The target is a LytTR family transcriptional regulator from Leptospira, possibly a single domain of it: MKLNEMESNEAMFRGVDRNRFVTFSNIVYISSNGRYSVLHTLDQNLEVVGTLKQTLQKLKSEKFARVYKQYIINMEFLGHVEYLTDGVHFAYMTDEEKSQVPMSGVYLTYTTARED

The starting binder is an antibody Fv: VH: EVQLQESGPSLVKPSQTLSLTCSVTGDSVTSGQWSWIRKFPGNKLEYMGYIDNSGDTYYHPSLKSRISITRDTSKNQYYLQLNSVTTEDTATYYCASVRRFVWGAGTTVTVSS VL: DIVLTQSPATLSVTPGDSVSLSCRASQSVLFLLHWYQQKSHESPRLLIKYLKTRASGIPSRFSGSGSGTDFTLSINSVETEDFGMYFCQQNLGYVHTFGGGTKLEIK

Structure prediction before any mutation:
């Protein structure tokens, strides 16, 4: 059975010290820290169990895109992108810190794939 | 649901300042990026610039000497000022949410003596 | 500025035809390319964001494809409500730009 196009805005994540109920609209970007993913939210950074691939699949949202080997962005927080040198691009997010996230054309993952 | 509505004069004389207001409902002007775009006679679209969540502004280089985008967070509005207008500034002006890809209905401004 | 060149300028088709609209960027814009439809006396409506993601409520007959500098909007089996102007837009960097548009017209 294929669900309609409505997307969940939250999920439970297994943290390092405790489980966390995380609202997806608060997540600015996600980075890899070995076996853990780091959710960079508007409030705080949260370490959660799982790889970026596993974390992206859990989000099940077209708002999140893997843009680099070690980074996922929330495209609703995407500000501008600068080309620096030698194919290096950086996304500047629209959080207070204007977080800088590397981007590469090789990692043009646009959404989680849940169907065909 | 995000909605944007432009308001301001429909006629401005050359050399005057064009001032427009965008009223936003359903989202906060302190979240994301908020832009002004205009469409000239002949269907050419020009991105004029935007104000981001921090209040920093980014302008098209051709307009940088004449444009100002500001906001009032208590009214949830943001504004366009375009100084020293000429007849070449005659266009339909849109405000738009960059993050939501939603545009206002547009307001036509004629610059004429 | 990143220049977006749309072709053809006008595309005349019969309802039921399938068409492709081209947008070429003067330099890579990665996946930061979007497509709008604008009908007479209306504001632009988002069709496709970020290369290939359909906006909410957009029929599946619209699809986006391409990479880096060469982008295509495809419309399978054009319907009468699809006639109008189509613009591509990029938002790489501070200066966002639009293509010159393609007019999709009947005939």
């Amino acid at each position: 059975m294929k669900l309609n196009e409505m997307e969940s805005n939250e999920a439970m994540f297994r943290g390092v010290d405790r489980n966390r109920f995380v609202t997806f609209s608060n997540i600015v970007y996600i980075s890899s820290n070995g076996r853990y993913s780091v959710l960079h939210t508007l409030d705080q950074n949260l370490e959660v169990v799982g790889t970026l691939k596993q974390t992206l699949q859990k989000l099940k949202s077209e708002k999140f895109a893997r843009v680099y080997k070690q980074y996922i962005i929330n495209m609703e927080f995407l500000g501008h992108v600068e080309y620096l040198t030698d194919g290096v691009h950086f996304a500047y997010m629209t959080d207070e810190e204007k977080s800088q996230v590397p981007m590469s054309g090789v990692y043009l993952t646009y959404t989680t794939a849940r169907e065909d | 649901e995000v909605q944007l509505q432009e308001s301001g004069p429909s006629l401005v004389k050359p050399s005057q300042t064009l001032s427009l207001t965008c009223s936003v409902t359903g989202d906060s002007v302190t979240s994301g990026q908020w832009s002004w775009i205009r469409k000239f006679p002949g269907n050419k679209l020009e991105y004029m610039g935007y104000i981001d969540n921090s209040g920093d502004t980014y302008y098209h280089p051709s307009l940088k000497s004449r444009i100002s985008i500001t906001r009032d967070t208590s009214k949830n509005q943001y504004y366009l000022q375009l100084n020293s207008v000429t007849t070449e500034d005659t266009a339909t002006y849109y405000c738009a949410s960059v993050r939501r890809f939603v545009w206002g209905a547009g307001t036509t401004v004629t610059v004429s003596s | 500025d990143i220049v977006l060149t749309q072709s053809p300028a006008t595309l005349s088709v019969t309802p039921g035809d399938s068409v492709s609209l081209s947008c070429r960027a003067s330099q890579s814009v990665l996946f930061l390319l979007h497509w709008y439809q604008q009908k007479s006396h209306e504001s632009p409506r988002l069709l496709i964001k970020y290369l290939k993601t359909r906006a909410s409520g957009i029929p599946s007959r619209f699809s986006g494809s391409g990479s880096g500098t060469d982008f295509t909007l495809s419309i399978n089996s054009v319907e009468t409500e699809d006639f109008g102007m189509y613009f591509c837009q990029q938002n790489l960097g501070y200066v966002h730009t639009f293509g010159g548009g393609t007019k999709l017209e009947i005939k």

The site spans helices, strands and loops. Binder residues carry H: (heavy) or L: (light), target residues have no prefix, and numbering is sequential along each chain. At the start, L:Phe31 lies in a largely hydrophobic patch that includes Met75, Met103, Leu108 and Tyr110. The light chain's CDR-L3 loop meets the strand from His80 to Glu82, while H:Asp52 and H:Asp56 form salt bridges with Lys98.

Every structure and binding effect here is a computed prediction, plausible but unmeasured.

Q: What do H:Asp56Trp and L:Lys52Ser do to the starting design?

A: They are expected to help, and the variant becomes the running best. In CDR-H2, tryptophan rests against Lys98 where aspartate made a salt bridge; in CDR-L2, serine gives up lysine's contact with Tyr110. The pose shifts, and H:Gln33 gains hydrogen bonds to the backbone of Glu76 and Leu78. The gain may come from this reseating more than from either side chain.

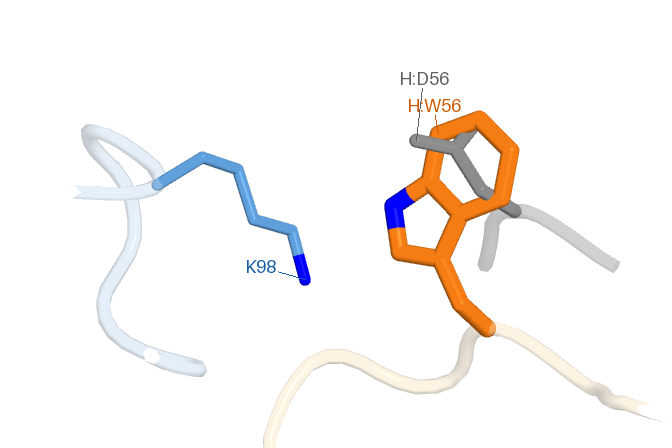
H:Asp56Trp beside Lys98, with the old side chain gray, the new one orange and target residues blue. Throughout, dashed lines are the polar contacts of just the one model drawn; a bond that most other predictions lack is treated as absent in the text.

Q: How do L:Leu32Met and L:Leu92Trp fare?

A: The variant is predicted to bind far worse than the running best. Methionine in CDR-L1 still touches Leu78. Tryptophan in CDR-L3 keeps the backbone hydrogen bond to Val81 and extends to Glu82 and Tyr83. Crowding is possible, but the contacts do not explain the loss.

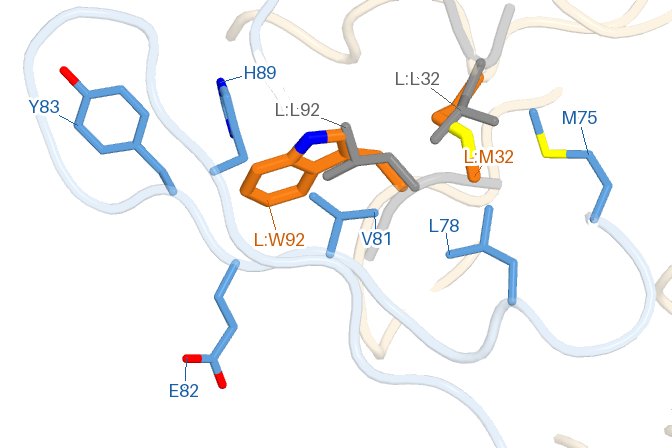
L:Leu92Trp and L:Leu32Met near Leu78, Val81, Glu82 and Tyr83.

Q: What about L:Thr53Arg with L:Leu92Val?

A: This pair is expected to hurt. Arginine in CDR-L2 hydrogen-bonds to the backbone of Glu62, which threonine only grazed. The shorter valine keeps the backbone bond to Val81 but loses the packing there, which L:Leu32 picks up. Neither change is clearly responsible.

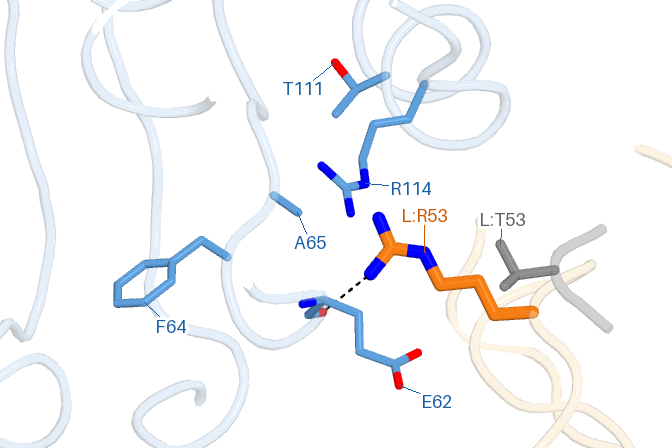
L:Thr53Arg near Glu62, Phe64 and Ala65.

Q: What follows from H:Arg100Asn and L:Tyr94Arg?

A: Far worse binding is predicted. Arginine in CDR-L3 stays against His80 and adds a salt bridge to Glu82, but neutral asparagine in CDR-H3 loses both the salt bridge and the packing with Glu76. The pose moves and H:Gln33 loses its backbone bonds, suggesting that H:Arg100 anchors the heavy chain.

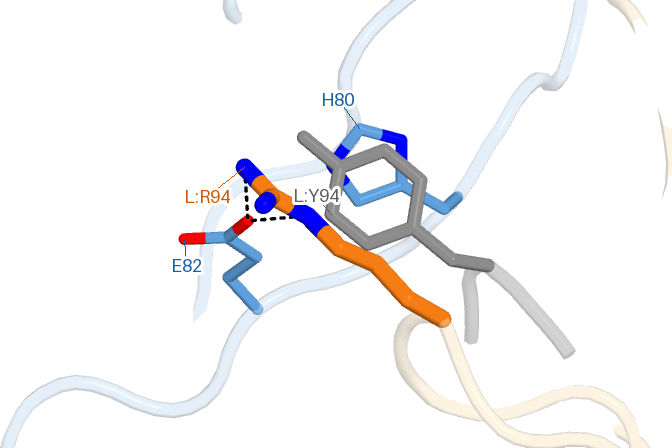
L:Tyr94Arg beside His80 and Glu82.

Q: How does CDR-L3 respond to L:Leu92His and L:Tyr94Phe?

A: They are expected to hurt badly. The original residues lie against Val81 and His80, respectively, but the variant cannot be placed reliably, so its contacts are unknown. A polar ring may be a poor neighbour for Val81, though the lost tyrosine hydroxyl could also matter.

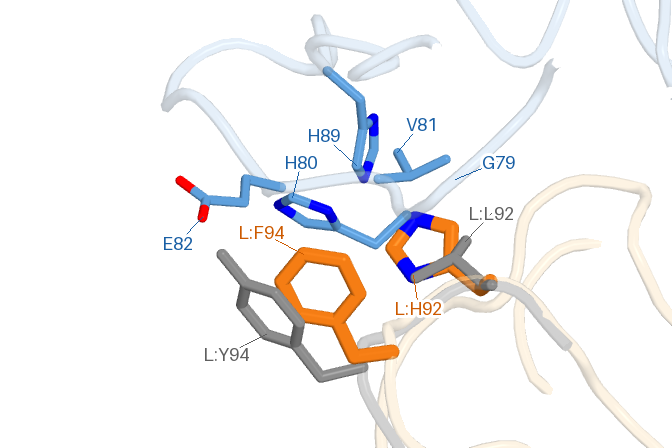
L:Leu92His and L:Tyr94Phe near His80, Val81 and Glu82, with the variant laid onto the earlier pose.

Q: What happens with H:Ser54Tyr and H:Arg99Asn?

A: The design is predicted to bind worse. Tyrosine in CDR-H2 trades serine's backbone bond to Thr94 for bonds to the backbone of Glu96 and Lys98. In CDR-H3, arginine lay along Glu76 and Leu78 and bonded to the backbone of Leu78 and Gly79; asparagine hardly reaches this stretch. That lost contact may contribute, although the whole pose also shifts.

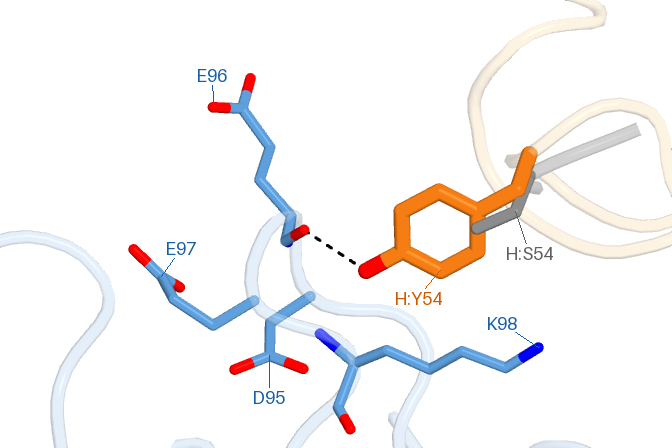
H:Ser54Tyr near Glu96 and Lys98, with the old binder laid onto the new pose.

Q: What is the effect of H:Arg100Tyr and L:Leu51Asn?

A: They are expected to hurt greatly, and no dependable pose emerges. L:Leu51 had no lasting target contact, whereas H:Arg100 paired with Glu76. Tyrosine cannot supply that positive charge, which makes it the likelier cause.

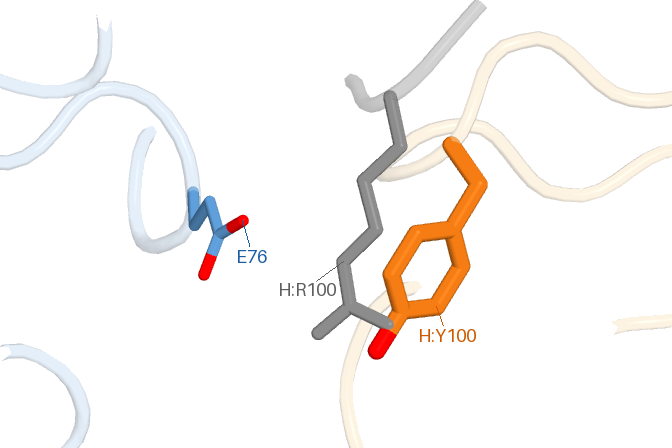
H:Arg100Tyr beside Glu76.

Q: How do H:Asp52Glu and L:Leu32Val compare with the running best?

A: Worse binding is predicted. Glutamate retains the salt bridge to Lys98 but no longer rests on Thr94, and valine only brushes Leu78. Nearby hydrogen bonds to Thr94 also rearrange. Even with charge and hydrophobicity preserved, side-chain length appears to matter.

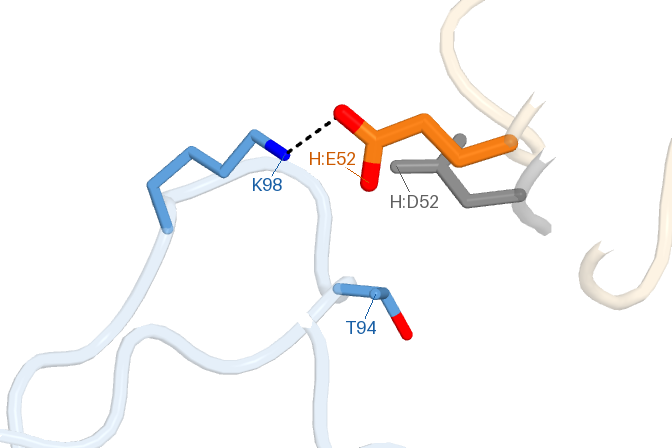
H:Asp52Glu near Thr94 and Lys98.

Q: What comes of H:Asn53Arg with L:Tyr94Arg?

A: The variant is predicted to bind better and becomes the running best. H:Arg53 gives up a hydrogen bond to Thr94 but lies against both Thr94 and Phe77, as its long side chain allows. L:Arg94 again touches His80 and pairs with the acidic Glu82. Either could supply the gain, and the result strengthens the suspicion that H:Arg100Asn caused the earlier loss.

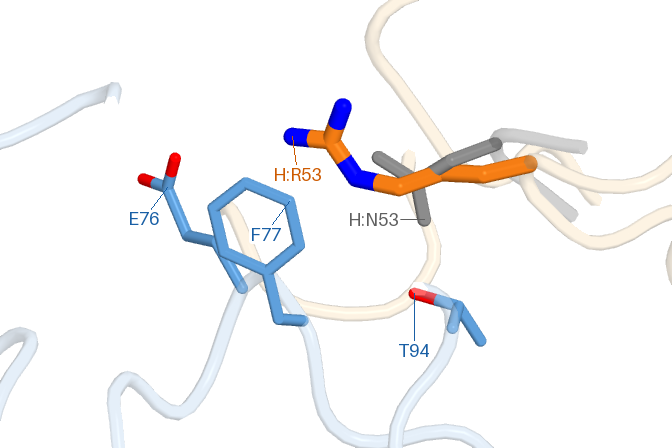
H:Asn53Arg near Glu76, Phe77 and Thr94.

Q: What do H:Ser54Ile and L:Leu33Phe change?

A: Predicted binding is about the same, so the running best stands. Isoleucine replaces serine's hydrogen bond to Lys98 with nonpolar contact, perhaps an even exchange given lysine's long carbon chain. Neither residue at L:33 steadily touches the target.

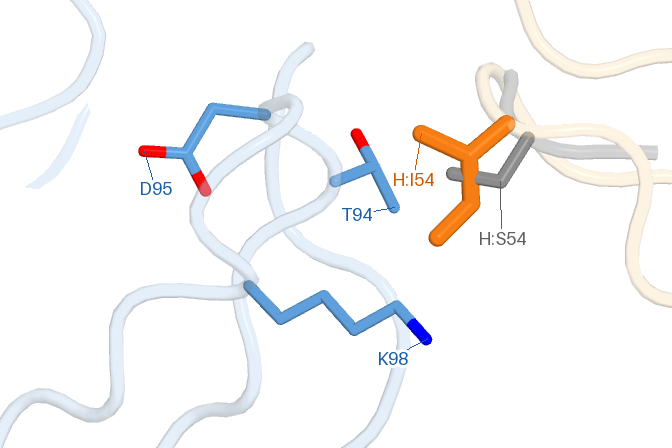
H:Ser54Ile near Thr94, Asp95 and Lys98.

Q: And L:Ser56Trp with L:Arg94Leu?

A: Little change is expected, and neither is kept. Tryptophan in CDR-L2 just skims Glu5, where serine made no steady contact. Leucine stays against His80 without the Glu82 salt bridge, so that bridge may be dispensable.

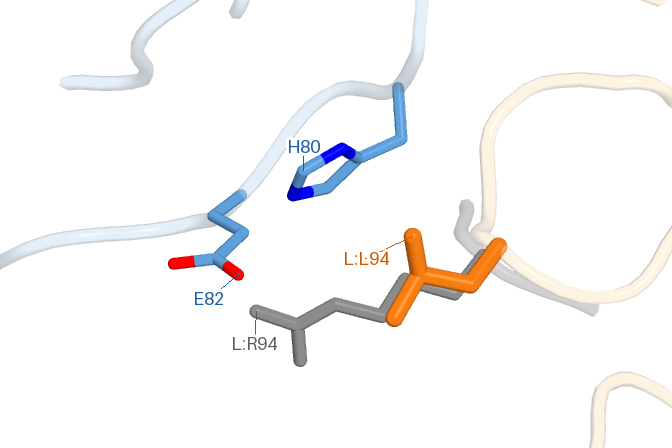
L:Arg94Leu beside His80 and Glu82.

Q: Where do H:Arg53Ser and H:Arg100Gly lead?

A: The variant is predicted to bind far worse, with no trustworthy placement on the target. Serine probably cannot span Phe77 and Thr94, and glycine has no side chain to offer Glu76. The two effects cannot be separated, but a large loss again accompanies removal of H:Arg100.

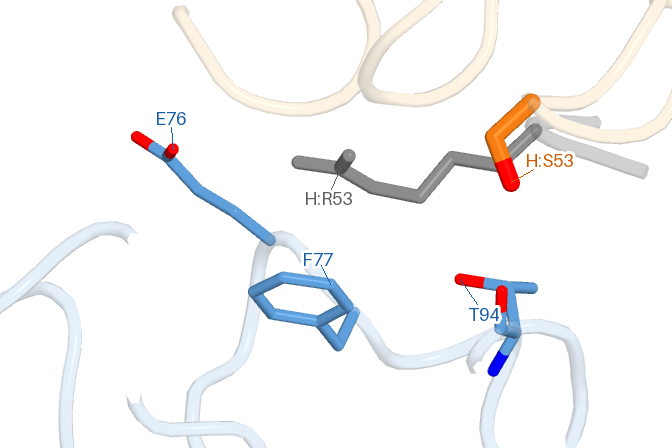
H:Arg53Ser near Glu76, Phe77 and Thr94, with the variant laid onto the earlier pose.

Q: What results from H:Arg99Asn together with L:Arg94Leu?

A: The combination is expected to hurt. Leucine again holds His80 and loses Glu82. Asparagine bonds to the backbone of Met75 and Leu78 and touches Glu76, but lacks arginine's packing against Met75 and Leu78 and its bond to Gly79. Since L:Arg94Leu was tolerated with another partner, H:Arg99Asn is the likelier cause.

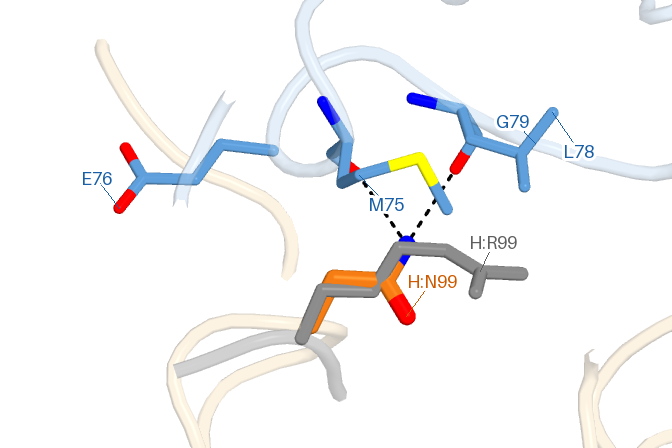
H:Arg99Asn near Met75, Glu76, Leu78 and Gly79.

Q: What of H:Arg99Lys and L:Lys49Arg?

A: Binding is predicted to be far worse, although both charges are preserved. H:Lys99 keeps Leu78 and gains Glu76, but loses Met75 and the Gly79 bond. In the framework, L:Arg49 keeps the Glu62 salt bridge without the packing. Arginine's flat, multi-donor tip may matter at H:99, though these modest changes do not fully explain so large a drop.

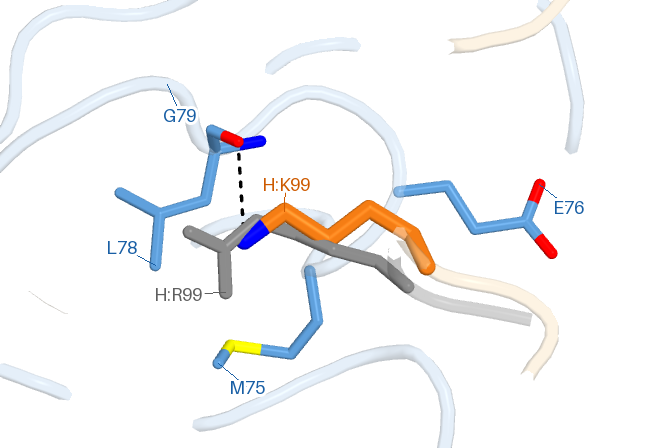
H:Arg99Lys near Met75, Glu76, Leu78 and Gly79.

Q: How does the design take H:Arg99Trp and L:Leu92Ala?

A: It is predicted to bind about equally well, and the running best is retained. Tryptophan covers Met75, Glu76 and Leu78 and keeps the Leu78 backbone bond, though not the one to Gly79. Alanine loses the packing against Val81 but preserves the backbone bond. A large, flat hydrogen-bond donor may thus count for more than charge at H:99.

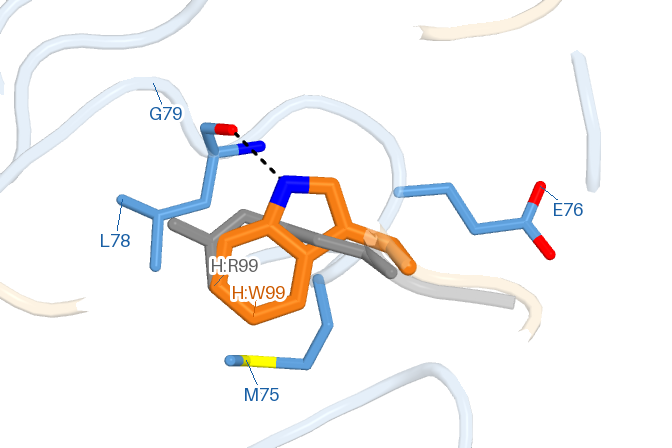
H:Arg99Trp near Met75, Glu76, Leu78 and Gly79.

Q: What do H:Trp56Gln and L:Thr53Arg bring?

A: No real difference is expected, so neither is carried forward. Tryptophan by now only grazes Lys98, and glutamine makes no steady contact. Arginine turns from the Glu62 region to touch and hydrogen-bond with Thr112, with no evident net benefit.

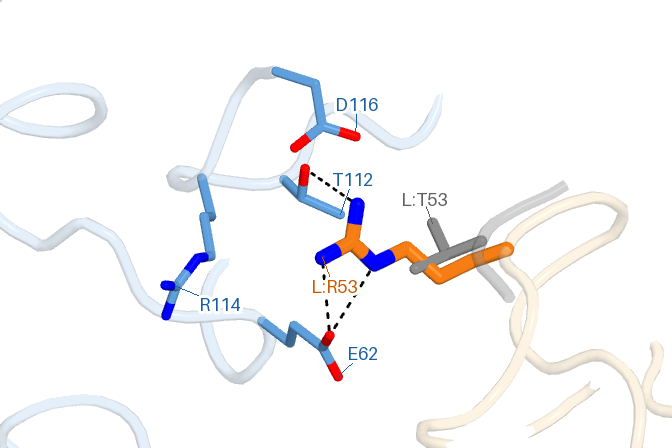
L:Thr53Arg near Glu62 and Thr112.

Q: What happens when H:Tyr50His accompanies H:Trp56Gln?

A: Together they are expected to help, giving a new running best. The old CDR-H2 side chains only brushed Gly79 and Lys98, and neither replacement steadily touches the target. Elsewhere, H:Arg99 gains Glu76, L:Phe31 gains Thr109 and L:Thr53 gains Tyr110, while contacts with Ala65 and Glu62 are trimmed. Less bulk may let the interface settle. The previous trial hints that histidine matters, but it is never tested alone.

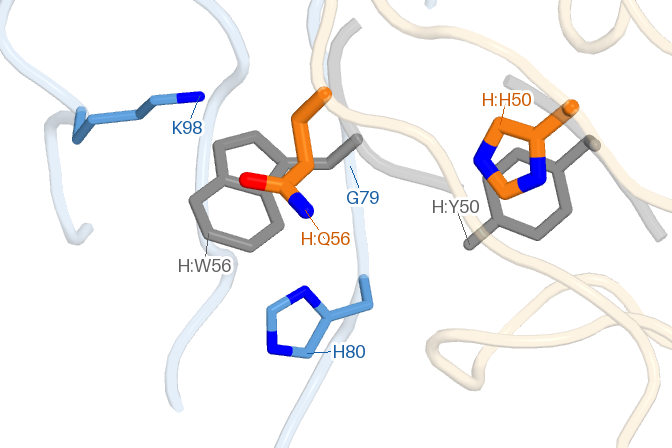
H:Tyr50His and H:Trp56Gln near Gly79, His80 and Lys98.

That variant is the overall best, with a confidently modelled interface, and is predicted to bind far better than the start. It carries H:Tyr50His, H:Asn53Arg, H:Asp56Gln, L:Lys52Ser and L:Tyr94Arg.

Its sequence is: VH: EVQLQESGPSLVKPSQTLSLTCSVTGDSVTSGQWSWIRKFPGNKLEYMGHIDRSGQTYYHPSLKSRISITRDTSKNQYYLQLNSVTTEDTATYYCASVRRFVWGAGTTVTVSS VL: DIVLTQSPATLSVTPGDSVSLSCRASQSVLFLLHWYQQKSHESPRLLIKYLSTRASGIPSRFSGSGSGTDFTLSINSVETEDFGMYFCQQNLGRVHTFGGGTKLEIK

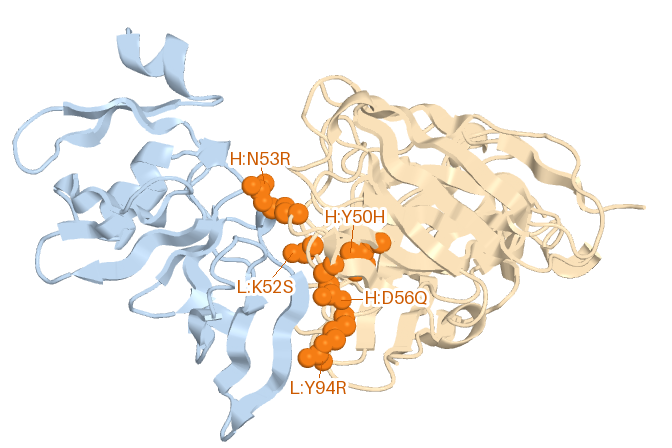
The final complex, with the target pale blue, the binder pale orange and side chains that differ from the start as orange spheres.

Because mutations come in pairs, the lessons about single positions are inferences. The predictions favor a firm hold on the stretch from Met75 to Gly79: arginine at H:100 for Glu76, a large, flat donor such as arginine or tryptophan at H:99, and H:Gln33 bonding to the backbone. Alongside it, they favor arginine at H:53 across Phe77 and Thr94, and the short aspartate at H:52.

On the light chain, the modelled interface rests on aromatic L:Phe31 and L:Tyr50 against Met75 and Tyr110, though neither is varied, with L:Leu32 at Leu78 and L:Lys49 at Glu62. L:92 bonds through its backbone to Val81, with leucine or alanine tolerated, and L:94 covers His80 with arginine or leucine.

The predictions argue against replacing H:Arg100, against asparagine or lysine at H:99, and against bulky rings at L:92, with valine there also doubtful. At H:50 and H:56 they favor the smaller histidine and glutamine together, even though neither holds the target directly.